# Side-chain changes in a nanobody against a zinc-ribbon protein

The target is a bacterial zinc-ribbon domain-containing protein. Its binding site is formed mainly by strands and their connecting loop, with helical residues alongside.

Target sequence: MRTPAGTECRHYYEDFNRGRQTQECRLIKANTRSLPWTPPLCAKCRVPDVLRANGSPHLRLELTVRKRFGLFTALELTGYCGRHGRPVPDLMRGCEACAAED

The binder, a 118-residue nanobody, starts as: EVQLVESGGGLVQPGRSLTLSCAASGFTFSPIARGWYRQAPGKQRELVAAIRRGTTHYADSVKGRFTISRDNAKNSIYLQMNSLRPEDTALYYCAAAVYEGYKLKEYWGQGTQVTVSS

The predicted pose of the binder on its target:
Amino acid sequence: MRTPAGTECRHYYEDFNRGRQTQECRLIKANTRSLPWTPPLCAKCRVPDVLRANGSPHLRLELTVRKRFGLFTALELTGYCGRHGRPVPDLMRGCEACAAED
Amino acid sequence: EVQLVESGGGLVQPGRSLTLSCAASGFTFSPIARGWYRQAPGKQRELVAAIRRGTTHYADSVKGRFTISRDNAKNSIYLQMNSLRPEDTALYYCAAAVYEGYKLKEYWGQGTQVTVSS
């Protein structure tokens, strides 16, 4: 769905039907180590760019909200390859082992 | 190599002032936030002041007495410490947070000692 920052992100979900007031990032919701998501965070999120550049069905992303230097919030994004069970250090380029199999 | 170098520490009498400086070099990407921490003997390291995009934050114990500022042209931050008290005695560290890829990494200086004593 379209995020509050105006970007399209498949992990963003909202529901205001029938009196509901739900907004969430499903990556952060699934991450119990993260601080809560807030709508302004989408403005600095790199997930949409990664998904456009790396369409692998094996990519597994973890998005984390952390506080640094008191009250400043920051996003951390990591990923791993579900096929090879290893981290993907360059998310834009993708898993090196998958690329080598092609 | 990333380096953060503090200067300006020393021994001063209560009620006096000091200015700490922290020069940064070697960053590939600009830090998103910078700050000052301190650690007194036997105590945990605590945040003193931080700055991000001109927004500042201070620990309650220093609010109104200390001021953080930034000079982007010199890649430096400063801590103006006024009305110093003995409880401000600590090792003062400069810190910076920067994105390297998609992860936030923190860099620390070696620290500069501030001692406030009669």

Numbering is sequential along each chain and follows no antibody scheme. Nothing here is measured; all structures and effects on binding are computed. Each variant is made from, and compared with, the running best, initially the starting design.

## A97S+E106R

Problem. In the binder's CDR3 loop, Ala97 touches target Phe69, and Glu106 forms a salt bridge with target Arg68. Estimate whether A97S+E106R improves, impairs, or maintains binding.

Solution. It likely impairs binding greatly, and no reliable complex emerges. Arg106 may repel target Arg68, while serine may suit the aromatic ring poorly; the effects cannot be separated.

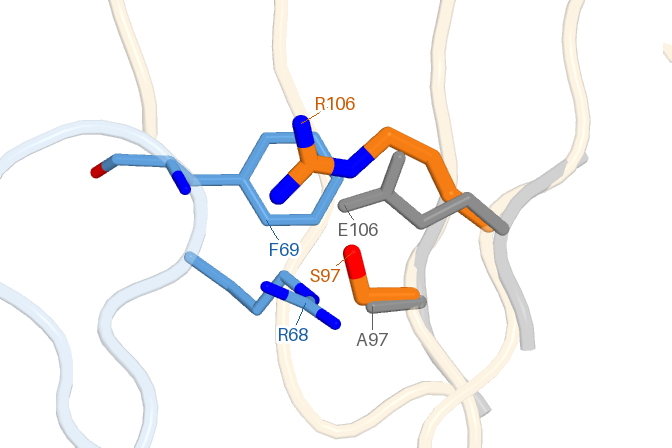
A97S+E106R is shown beside target Arg68 and Phe69, with old side chains gray, new ones orange and target residues blue. Each close-up shows one of several predicted models, with close polar atoms joined by dashes; the description keeps to bonds found in a majority of the models.

## R52E

Problem. Binder Arg52, in CDR2, rests against target Phe72, near the like charge of target Lys44. Will the target be bound less tightly after R52E?

Solution. No, about equally tightly, by prediction. Glu52 keeps the ring contact and forms a salt bridge with target Lys44, while neighbouring contacts shift. The cost of shedding water may offset the attraction.

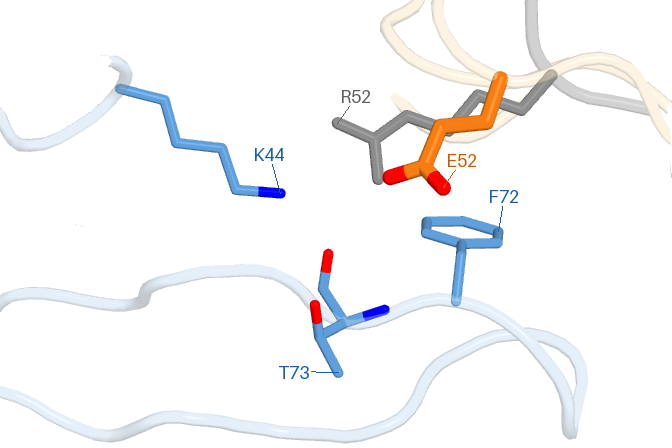
R52E appears with target Lys44, Phe72 and Thr73.

## A33K+Y102F

Problem. Binder Ala33, in CDR1, touches target Phe69 and Phe72. CDR3's Tyr102 lies against target Arg46, Val50, Leu77 and Leu91, sharing a backbone hydrogen bond with Leu77. Comment on whether A33K+Y102F favours or disfavours binding.

Solution. It strongly disfavours predicted binding, leaving the binder's placement uncertain. Lysine may crowd the two rings, and the lost tyrosine hydroxyl may also matter.

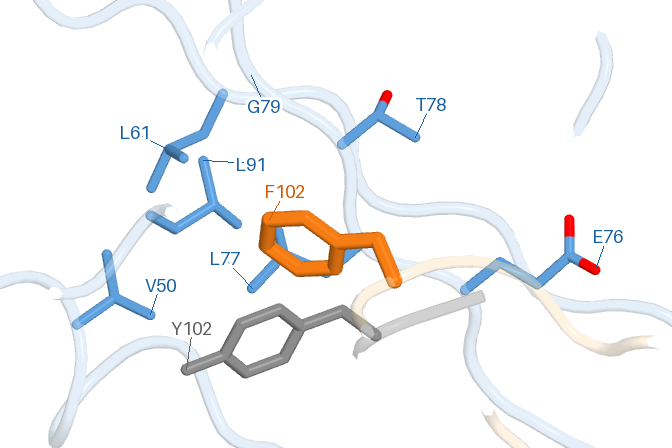
Y102F is drawn among target residues including Val50, Leu77 and Leu91.

## L104D

Problem. CDR3's Leu104 contacts target Arg68 and Glu76, and its backbone hydrogen-bonds to the latter. Can you tell me whether L104D improves or worsens binding?

Solution. It worsens predicted binding, with no dependable structure. Aspartate probably sacrifices nonpolar packing and brings a like charge near target Glu76.

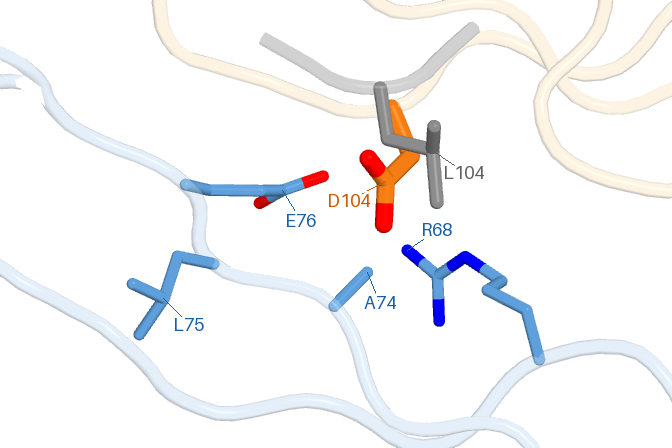
L104D is shown with target Arg68, Ala74 and Glu76.

## R52Q

Problem. Binder Arg52 touches target Phe72 and sits near target Lys44. Estimate whether R52Q improves, impairs, or maintains binding.

Solution. It likely maintains binding. Glutamine keeps the ring contact, and removing the positive charge seems no more useful than reversing it.

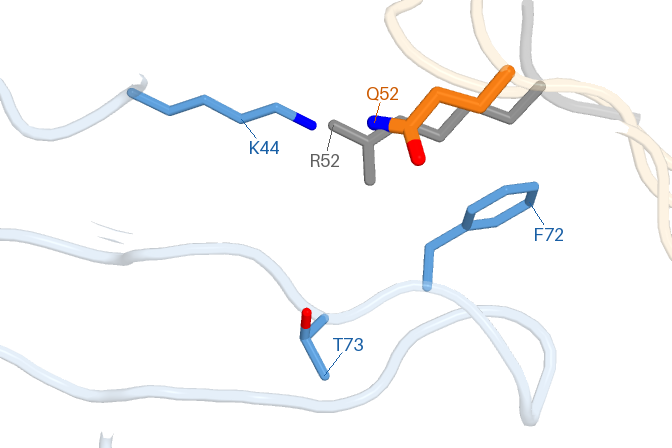
R52Q appears beside target Lys44, Phe72 and Thr73.

## A33G

Problem. The methyl group of binder Ala33 meets target Phe69 and Phe72. Will the target be bound less tightly after A33G?

Solution. No, modelled binding is about as tight. Glycine only grazes the rings, suggesting that the methyl contributes little.

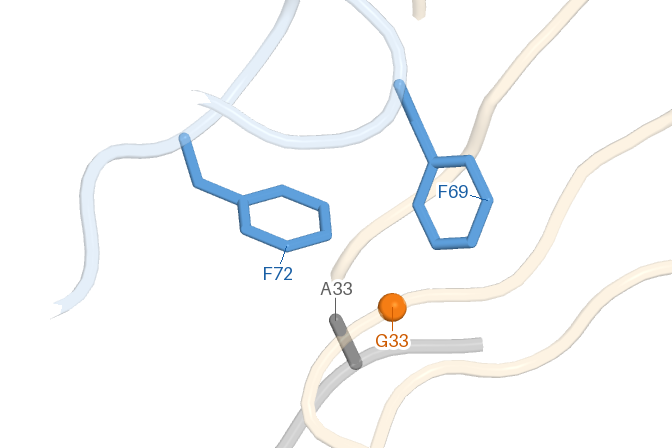
A33G is drawn with target Phe69 and Phe72.

## E106L

Problem. Binder Glu106 lies along target Arg68 and pairs with its charge. Comment on whether E106L favours or disfavours binding.

Solution. It disfavours computed binding, and the contacts become uncertain. Leucine offers bulk but cannot form a salt bridge, so the charge probably matters.

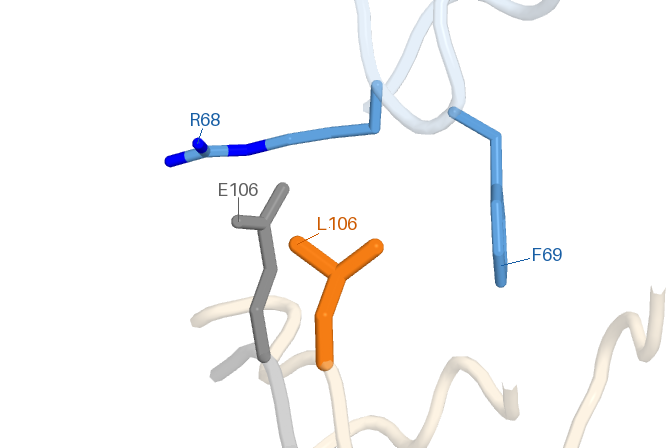
E106L is shown near target Arg68 and Phe69.

## L104Q

Problem. Binder Leu104 sits against target Arg68 and Glu76. Can you tell me whether L104Q improves or worsens binding?

Solution. It greatly worsens predicted binding, yielding no trustworthy complex. Glutamine is uncharged, so lost hydrophobic packing explains this variant and L104D together better than repulsion does.

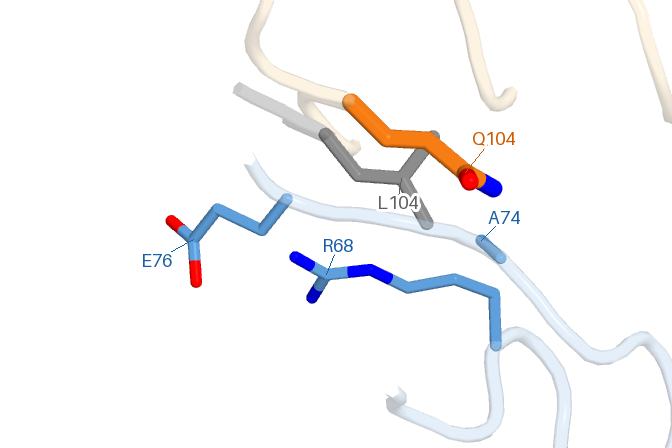
L104Q appears with target Arg68, Ala74 and Glu76.

## A97V

Problem. Binder Ala97 touches the ring of target Phe69. Estimate whether A97V improves, impairs, or maintains binding.

Solution. It likely improves binding, and this variant becomes the running best. Valine reaches target Arg68 as well as Phe69, and binder Leu104 gains contact with target Ala74. Two extra methyl groups plausibly fill spare room.

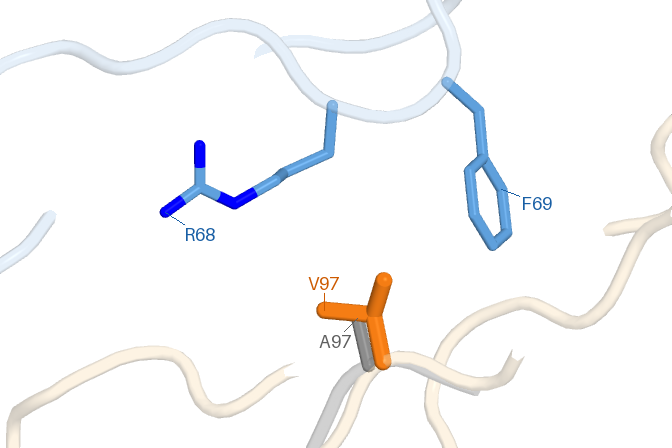
A97V is drawn beside target Arg68 and Phe69.

## R53D+H57Y

Problem. In CDR2, Arg53 lies near the positive charge of target Lys44, and His57 touches target Leu71. Will the target be bound less tightly after R53D+H57Y?

Solution. No, much more tightly, by prediction, and both changes join the running best. Asp53 forms a salt bridge with target Lys44 and Tyr57 rests on target Leu71, although binder Ile32 loses its packing against target Phe72. Charge pairing and a broader ring may both help; neither is tested alone.

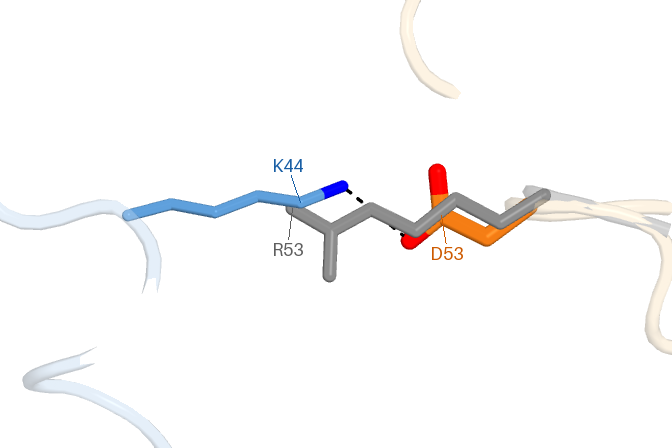
R53D is shown with target Lys44.

## Y102R

Problem. Binder Tyr102 nestles among target Arg46, Val50, Leu77 and Leu91. Comment on whether Y102R favours or disfavours binding.

Solution. It strongly disfavours modelled binding. Arginine retains the packing and backbone bond with target Leu77, but no longer packs against the other three. Its charge, now close to target Arg46, probably suits this largely hydrophobic patch poorly.

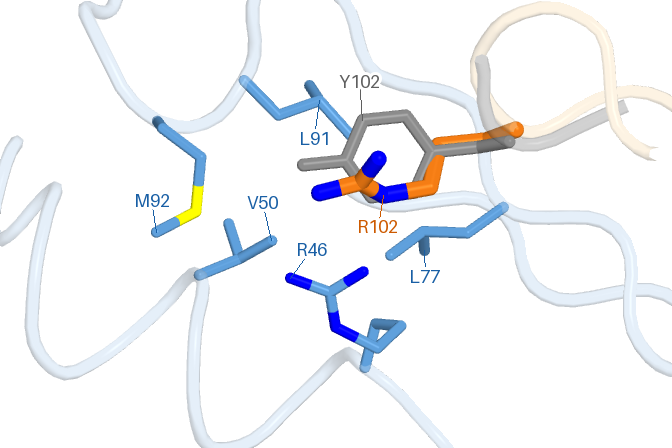
Y102R appears among target Arg46, Val50, Leu77 and Leu91.

## V97M

Problem. In the running best, binder Val97 touches target Arg68, Phe69 and Phe72. Can you tell me whether V97M improves or worsens binding?

Solution. It worsens predicted binding. Methionine keeps the first two contacts but loses target Phe72, and binder Leu104 loses a contact with target Arg66. Compact, branched valine seems to fit better than either smaller alanine or longer methionine.

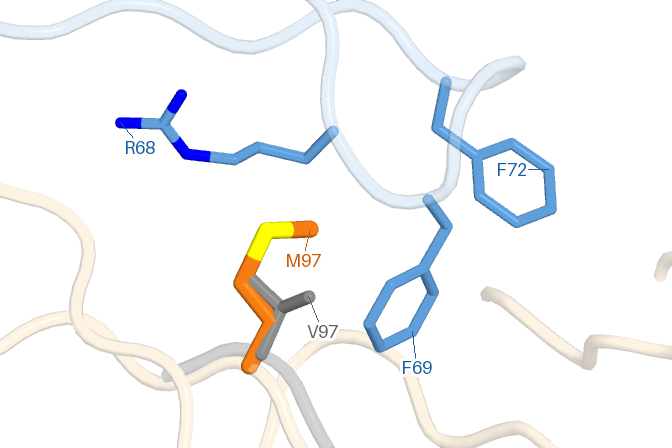
V97M is drawn with target Arg68, Phe69 and Phe72.

## I32P+A50M

Problem. CDR1's Ile32 only brushes target Phe72 and Ala74, as CDR2's Ala50 does target Phe69 and Leu71. Estimate whether I32P+A50M improves, impairs, or maintains binding.

Solution. It likely impairs binding severely. Met50 packs against target Leu71 and Phe72, Pro32 makes no lasting contact, and binder Leu104 loses target Arg66. These contacts hardly explain so large a loss; proline may distort the loop, or methionine crowd the interface.

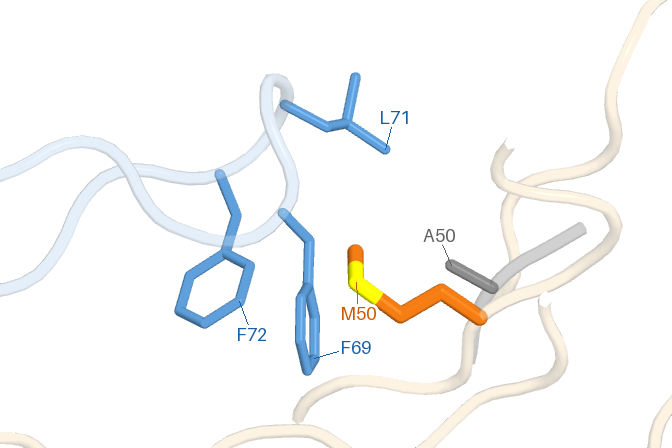
A50M is shown beside target Phe69, Leu71 and Phe72.

## Y99D+E106D

Problem. CDR3's Tyr99 touches target Leu75 and hydrogen-bonds to its backbone, while binder Glu106 pairs with target Arg68. Will the target be bound less tightly after Y99D+E106D?

Solution. Yes, far less tightly in the prediction, which settles on no reliable arrangement. Aspartate may be too short to reach either partner, though neither change can be singled out.

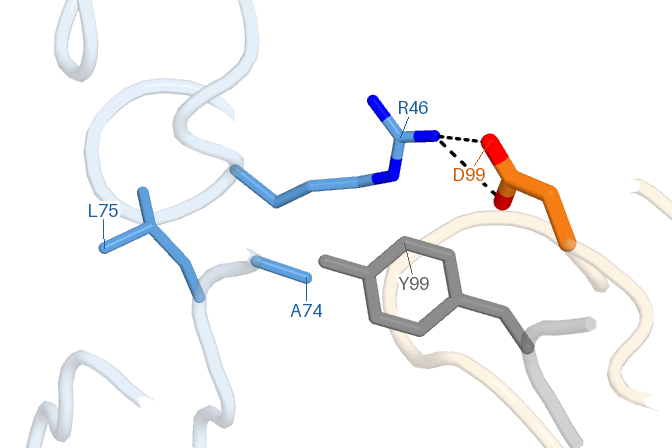
Y99D appears with target Arg46, Ala74 and Leu75.

## L104F

Problem. Binder Leu104 now contacts target Arg66, Arg68, Ala74 and Glu76. Comment on whether L104F favours or disfavours binding.

Solution. It strongly disfavours computed binding. Phenylalanine loses both arginine contacts and the backbone hydrogen bond to target Glu76. Binder Asp53 also loses its salt bridge, and binder Tyr99 its packing against target Leu75. The bulky ring probably shifts the binder, so shape seems to matter alongside hydrophobicity.

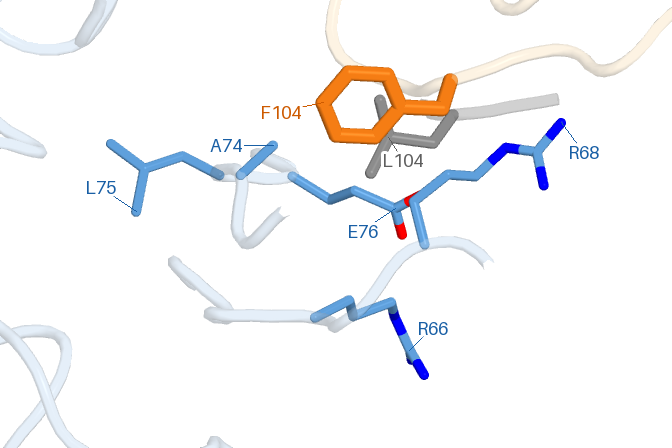
L104F is drawn among target Arg66, Arg68, Ala74 and Glu76.

## Y102N+E106V

Problem. Binder Tyr102 covers target Arg46, Val50, Leu77 and Leu91, and binder Glu106 pairs with target Arg68. Can you tell me whether Y102N+E106V improves or worsens binding?

Solution. It sharply worsens predicted binding, and the binder cannot be placed reliably. Losing the aromatic ring and losing the negative charge probably both contribute.

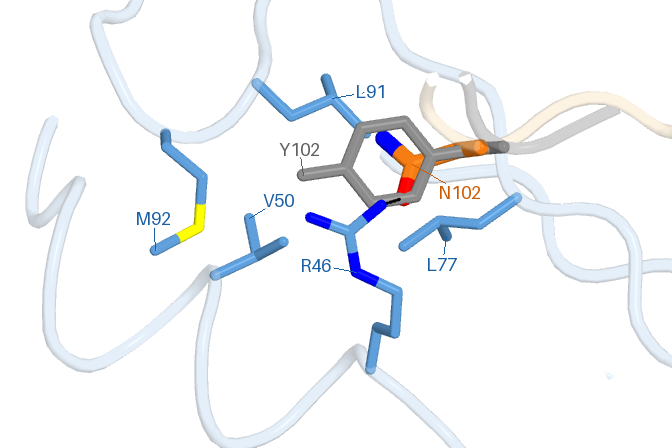
Y102N is shown with target Arg46, Val50, Leu77 and Leu91.

## R52I

Problem. Binder Arg52 now touches target Phe72 and hydrogen-bonds to the backbone of target Thr73. Estimate whether R52I improves, impairs, or maintains binding.

Solution. It likely improves binding and joins the running best. Isoleucine gives up the hydrogen bond but contacts both target Leu71 and Phe72. Binder Ile32 regains target Phe72, while binder Leu47 loses target Leu71. Nonpolar packing may supply what glutamate and glutamine do not, although those are tested in a different background.

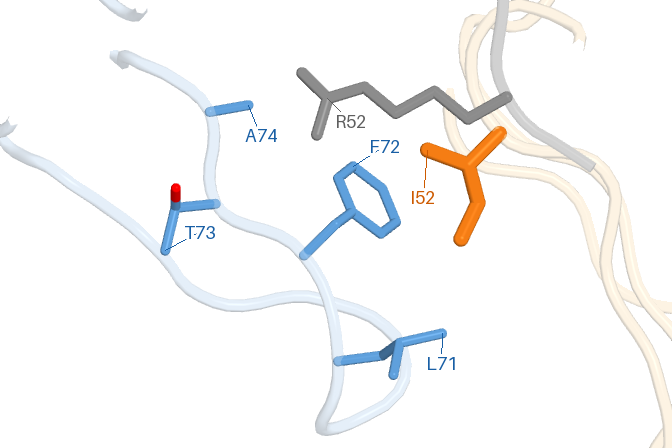
R52I appears beside target Leu71, Phe72 and Thr73.

## What this target wants from a binder

The best design overall carries R52I+R53D+H57Y+A97V and is predicted to bind far better than the start.

Final sequence: EVQLVESGGGLVQPGRSLTLSCAASGFTFSPIARGWYRQAPGKQRELVAAIIDGTTYYADSVKGRFTISRDNAKNSIYLQMNSLRPEDTALYYCAAVVYEGYKLKEYWGQGTQVTVSS

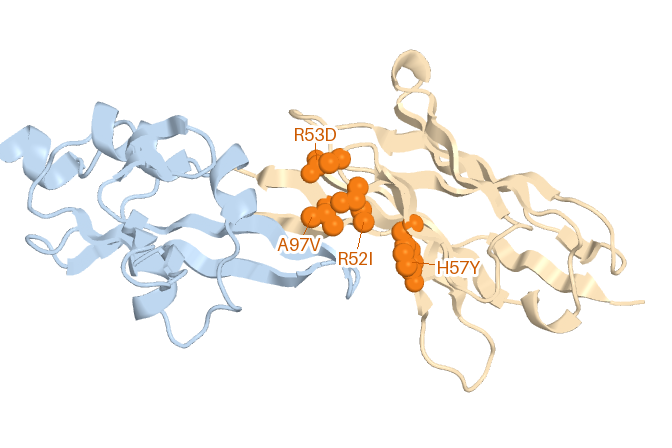
The final complex shows the target in pale blue, the binder in pale orange and the R52I+R53D+H57Y+A97V side chains as orange spheres.

The predictions favour a close-fitting, largely nonpolar surface around target Phe69, Leu71 and Phe72. On the binder, that means branched Val97 and Ile52, accompanied by Tyr57, small residues at 33 and 50, and framework Tyr37 and Leu47.

Along the target's strands, they favour keeping binder Tyr102 and Leu104, which combine packing with backbone hydrogen bonds, and probably Tyr99. They also favour binder Glu106 opposite target Arg68 and, on evidence shared with H57Y, binder Asp53 opposite target Lys44. An added salt bridge need not help, as R52E shows.

The predictions argue against a polar residue or phenylalanine at binder position 104, a positive charge at 102, a long side chain at 97 and loss of the acid at 106.